# Nanobody variants against a cyclic-phosphate processing receiver domain

A proline in a surface loop is the landmark of this site, its nonpolar ring flanked by backbone groups available for hydrogen bonding. It belongs to the target, a cyclic-phosphate processing receiver domain-containing protein from Pseudomonadota. All structures and outcomes here are predictions, with no binding measurements behind them.

Target sequence: MWLLIDDVRDLNADAIARTPEAGQRLLASGPWACLCLDHDLGTDQTGLDVLHWAIGHDCLPQRVQLVTTNLTARSKMAAALHAAGYNSADGLNFKHTDGVNS

Starting nanobody: EVQLVESGGGLVQPGGSLTLSCAASGFTVSDRASAWYRQAPGKKRELVAGIYWNGRPNYMDSVKGRFTISRDNAKNSVYLQMNSLRAEDTAVYYCAAAPEDDLYGFYWGQGTLVTVSS

That proline is target Pro31. Every mutation is in the nanobody, and each mutant is built on and compared with the incumbent, the best design so far.

## 1. Asparagine 58 to alanine, leucine 103 to tryptophan

This mutant ranks far lower than the start. Asn58 in CDR2 hydrogen-bonds to the backbone of target Gly30, which alanine's side chain cannot do, while Leu103 in CDR3 has no consistent contact to lose. The mutant has no reliable modelled pose, and this comparison cannot separate the two mutations.

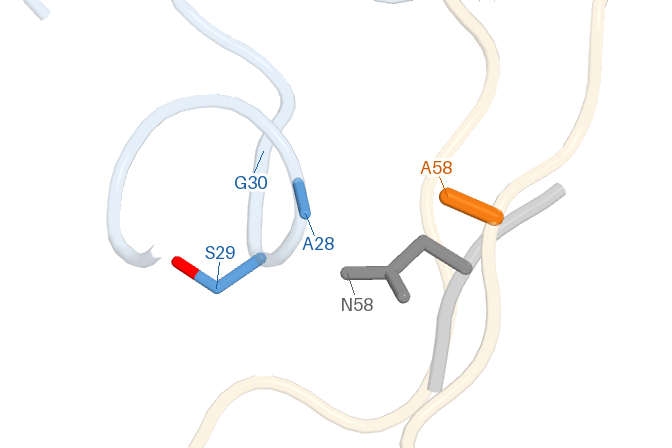
Asparagine 58 to alanine near target Ala28, Ser29 and Gly30, with the old side chain gray, the new one orange and the target blue. Here and below, any dashes link polar atoms that lie close in one sampled model; only those that persist from model to model count as bonds in the text.

## 2. Tyrosine 52 to serine

Serine is predicted to bind far worse. Tyr52 in CDR2 hydrogen-bonds to the target backbone at Leu27, Ala28 and Gly30 and rests against target Gly30, Pro31 and Cys59. Serine keeps a hydroxyl but probably lacks the reach and surface for either job, and no convincing complex emerges.

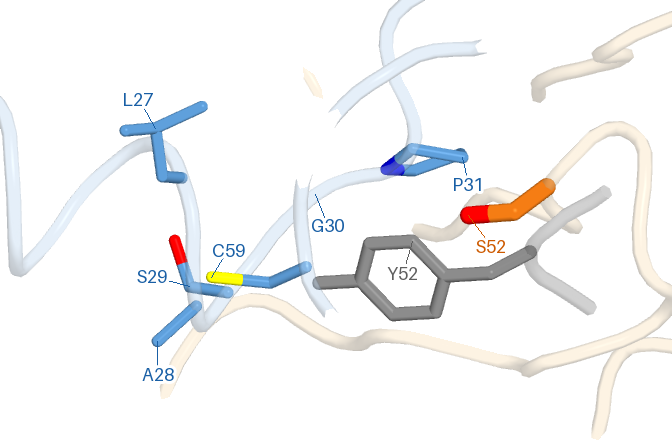
Tyrosine 52 to serine beside target Leu27 through Pro31 and Cys59.

## 3. Isoleucine 51 to methionine, tyrosine 104 to phenylalanine

The ranking hardly moves, so the start remains the incumbent. Either residue at CDR2 position 51 only grazes target Pro31. In CDR3, Phe104 lies against target Trp2 as tyrosine does, suggesting that the hydroxyl is dispensable in this background.

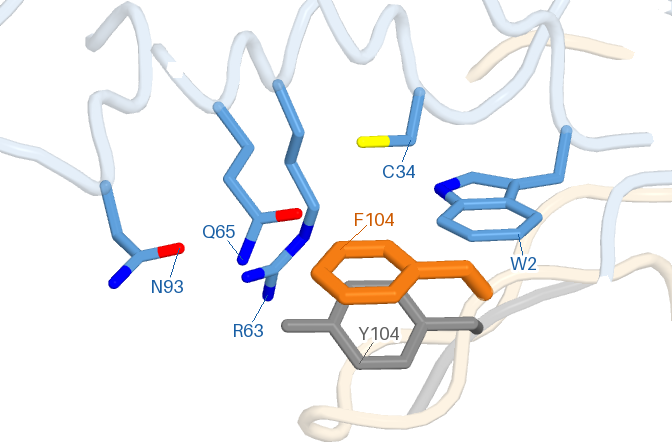
Tyrosine 104 to phenylalanine near target Trp2, Cys34 and Gln65.

## 4. Aspartate 31 to asparagine, tyrosine 52 to asparagine, leucine 103 to phenylalanine

By the score, this combination is inferior. In CDR1, Asn31 gains packing and a hydrogen bond to the backbone of target Gly99. Phe103 finds no lasting partner, though the nanobody's Tyr104 adds a backbone bond to target Met1. Asn52 trades the tyrosine's whole network for a bond to the backbone of target Leu60, a loss that probably outweighs those gains.

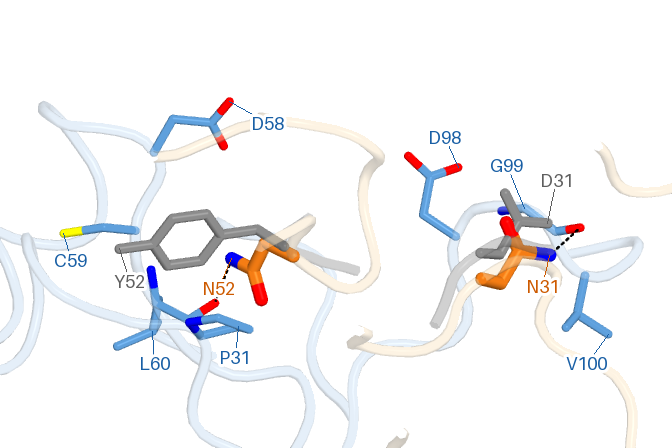
Tyrosine 52 and aspartate 31, each to asparagine, with target Pro31, Leu60 and Gly99.

## 5. Tyrosine 52 to glutamate, asparagine 54 to aspartate, tyrosine 104 to arginine

Predicted binding is far worse. Charged side chains replace the rings that meet target Pro31 and Trp2. In CDR2, Asn54, which hydrogen-bonds to target Asp58, becomes an acid that could repel it. Any of these could hurt, and the pose is too uncertain to show new contacts.

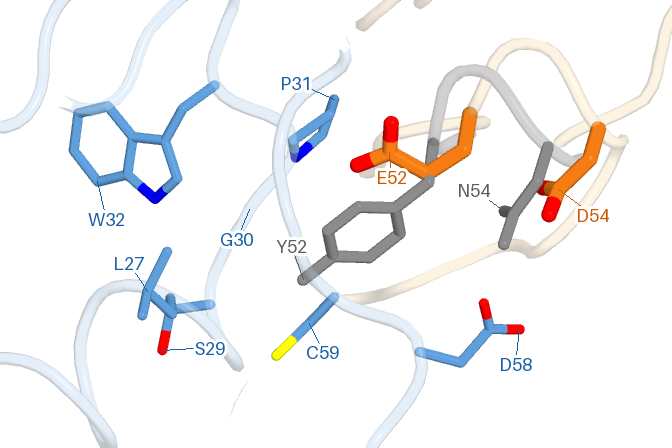
Tyrosine 52 to glutamate and asparagine 54 to aspartate, overlaid on the incumbent's pose near target Pro31 and Asp58.

## 6. Alanine 33 to phenylalanine, glycine 50 to isoleucine

The pair ranks far lower. The nanobody's Ala33 in CDR1 sits against target Pro31, and Gly50 in CDR2 lies just within reach of it. Larger side chains may fill the space the proline needs, although there is no dependable pose to confirm a clash.

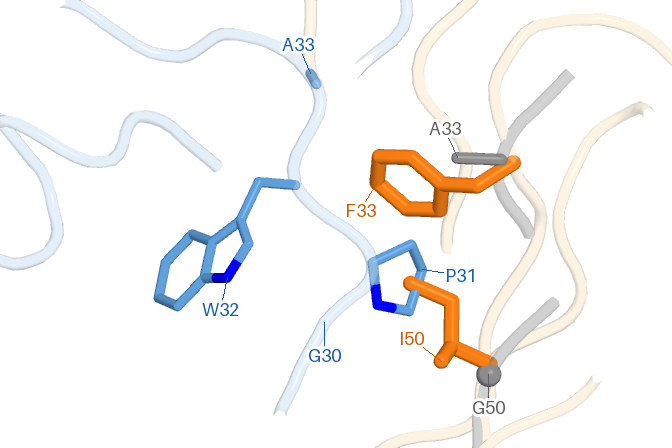
Alanine 33 to phenylalanine and glycine 50 to isoleucine, overlaid on the incumbent's pose near target Gly30, Pro31 and Trp32.

## 7. Tyrosine 52 to phenylalanine, tyrosine 104 to valine

This mutant is predicted to bind worse. Phe52 keeps the ring but has no hydroxyl to offer the target backbone, and Val104 removes the aromatic partner of target Trp2. Either loss could contribute, and the new arrangement is unresolved.

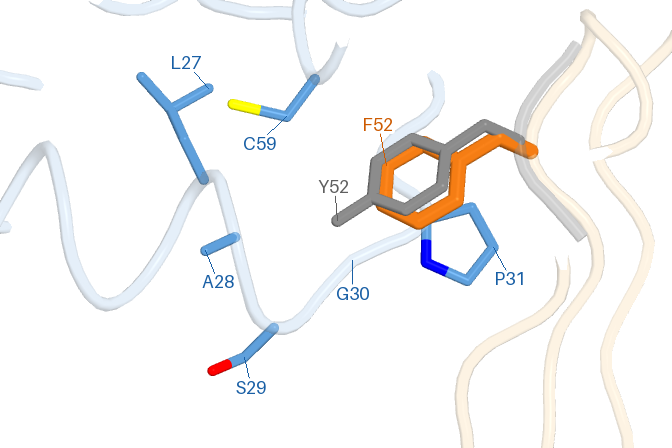
Tyrosine 52 to phenylalanine beside target Leu27, Ala28, Gly30 and Pro31.

## 8. Aspartate 102 to glycine

Glycine ranks about level with the incumbent and is not kept. Both residues at this CDR3 position merely brush target Arg63, so the acid apparently gains little from the nearby positive charge.

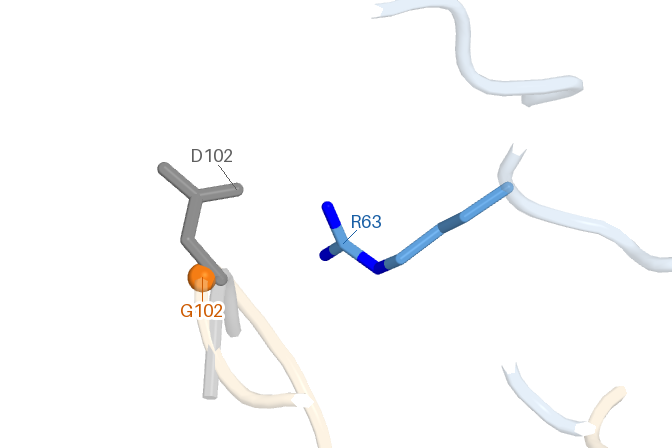
Aspartate 102 to glycine next to target Arg63.

## 9. Aspartate 31 to tyrosine, proline 99 to alanine

This mutant ranks higher and becomes the incumbent. Asp31 only skims target Gln62, Asp98 and Gly99, whereas Tyr31 settles against that glycine. CDR3 position 99 has no persistent contact before or after. Added packing, removal of an acid near target Asp98, or a freer CDR3 backbone could each explain the gain.

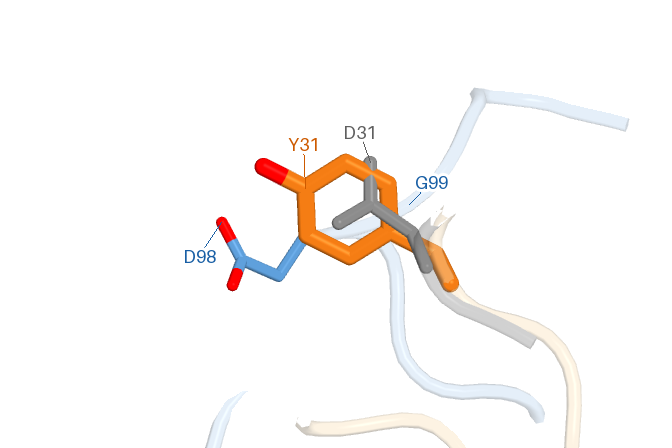
Aspartate 31 to tyrosine near target Asp98 and Gly99.

## 10. Tyrosine 31 to asparagine, tyrosine 52 to asparagine, leucine 103 to tyrosine

The result is far inferior by the score. It removes the rings that meet target Gly99 and Pro31, along with a leucine at the edge of target Arg63, and cannot be placed with confidence. As in mutant 4, losing Tyr52 is the leading suspect.

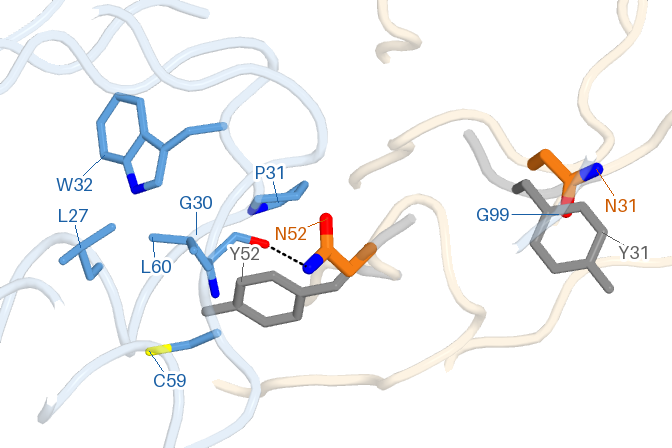
Tyrosines 52 and 31, each to asparagine, with target Gly30, Pro31 and Gly99.

## 11. Asparagine 54 to arginine, aspartate 102 to tyrosine

Better binding is predicted, and both mutations carry forward. Arg54 turns the hydrogen bond with target Asp58 into a salt bridge and also hydrogen-bonds to target His96. Position 102 has no stable contact either way.

Elsewhere, the nanobody's Glu100 gains a salt bridge to target Lys95 and Leu103 packs against target Arg63, while Arg56 loses its packing with target Asp58. The new charge pairing is a plausible cause, but neither mutation is tested alone.

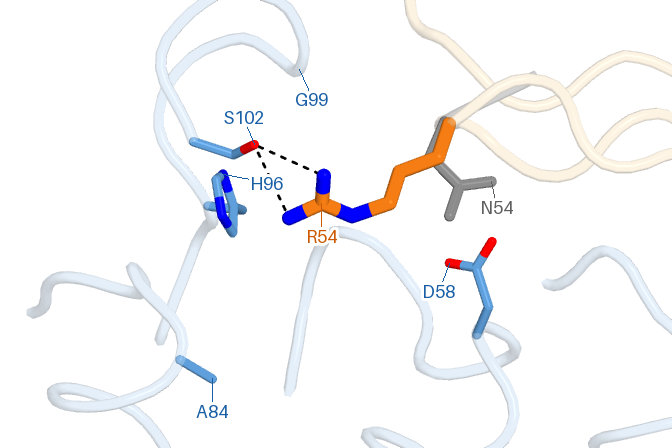
Asparagine 54 to arginine near target Asp58 and His96.

## 12. Asparagine 58 to isoleucine

This single mutation ranks far lower. In the incumbent, Asn58 hydrogen-bonds to the backbone of target Ala28 and Gly30. Isoleucine puts a branched hydrocarbon in place of the amide and yields no trustworthy pose, suggesting that this stretch of backbone needs a polar partner.

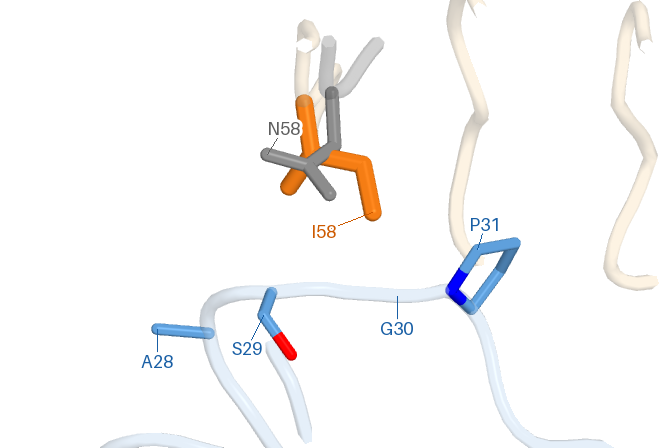
Asparagine 58 to isoleucine beside target Ala28 through Pro31.

## 13. Arginine 32 to serine, tyrosine 52 to isoleucine

Together these are predicted to bind far worse. Arg32 in CDR1 has only marginal contact with target Gln62, so the likelier cause is Ile52, which offers neither a flat ring nor a hydroxyl. The mutant's own contacts remain uncertain.

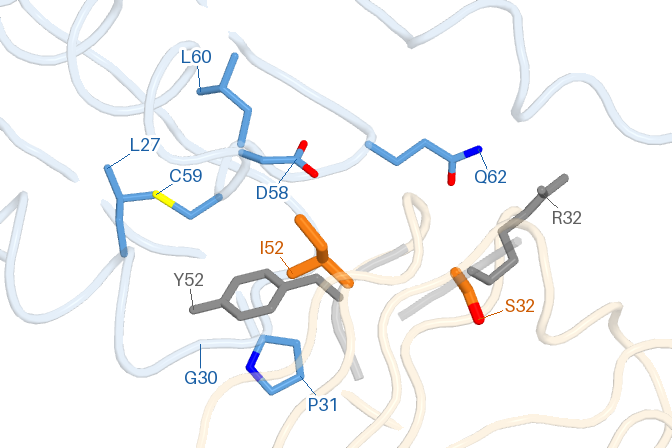
Tyrosine 52 to isoleucine and arginine 32 to serine, with target Gly30, Pro31 and Gln62.

## 14. Arginine 32 to glutamine, arginine 56 to tryptophan

By the score, this mutant is far inferior. Arg32 only grazes target Gln62, and Arg56 in CDR2 lightly touches target His57, Asp58 and Cys59. Such faint contacts do not explain the drop, and the mutant gives no reliable pose to inspect.

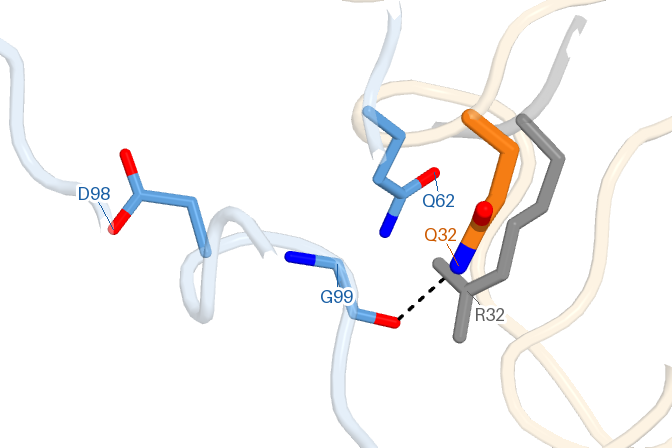
Arginine 32 to glutamine near target Gln62, Asp98 and Gly99.

## 15. Leucine 103 to tryptophan

Tryptophan ranks higher and joins the incumbent. Where leucine meets only target Arg63, the indole spreads across target Cys34, Arg63, Asn93 and Lys95, probably filling that surface better. The backbone of the nanobody's Tyr102 gains a hydrogen bond to target Arg63, while Tyr31 loses packing against target Val100.

This points to Ala58 as the problem in mutant 1, although the backgrounds differ.

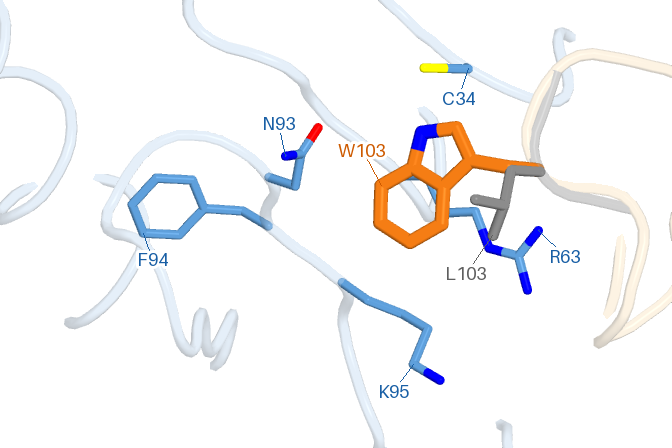
Leucine 103 to tryptophan among target Cys34, Arg63, Asn93, Phe94 and Lys95.

## 16. Serine 30 to valine, tyrosine 31 to glycine, tyrosine 102 to isoleucine

The mutant is superior by the score, and all three mutations stay. In CDR1, position 30 shifts its glancing contact from target Gly99 to Val100, and Gly31 gives up the tyrosine's packing. Ile102 preserves the backbone bond to target Arg63.

The nanobody's framework Leu47 now meets target Pro31 as Phe106 leaves it, and Trp103 loses its packing with target Lys95. These exchanges do not clearly explain the gain.

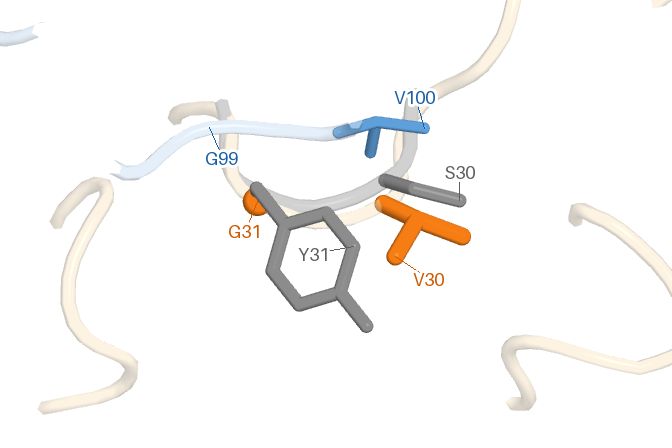
Tyrosine 31 to glycine and serine 30 to valine near target Gly99 and Val100.

## What this target wants from a binder

Mutant 16 is the overall best and ranks far higher than the start. It carries Val30, Gly31, Arg54, Ala99, Ile102 and Trp103.

Final nanobody: EVQLVESGGGLVQPGGSLTLSCAASGFTVVGRASAWYRQAPGKKRELVAGIYWRGRPNYMDSVKGRFTISRDNAKNSVYLQMNSLRAEDTAVYYCAAAAEDIWYGFYWGQGTLVTVSS

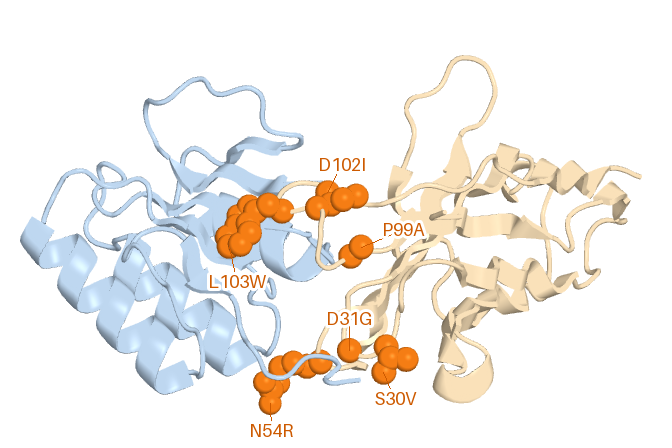
The final complex, with the target pale blue, the nanobody pale orange and side chains that differ from the start as orange spheres.

Around target Pro31, the predictions favor a binder with Tyr52 for both packing and hydrogen bonds, Asn58 as a polar partner for the backbone, and small residues at 33 and 50. Nearby, they favor a positive side chain at 54 facing target Asp58, though that evidence comes from a double mutant. The binder's Trp53, never varied, bonds to the backbone of target Leu60 and covers target Pro61 and Gln62.

In CDR3, the favored pattern is aromatic: tryptophan at 103 over target Cys34 and Arg63, and a ring at 104 against target Trp2. The untested Phe106 and Glu100 add packing at target Met1 and a salt bridge to target Lys95. Binder position 102 bonds through its backbone and, like 31, accepts varied side chains.

The predictions argue against replacing the binder's Tyr52 or Asn58, enlarging 33 and 50 together, or assuming that Arg32 and Arg56 can both go because their contacts look light.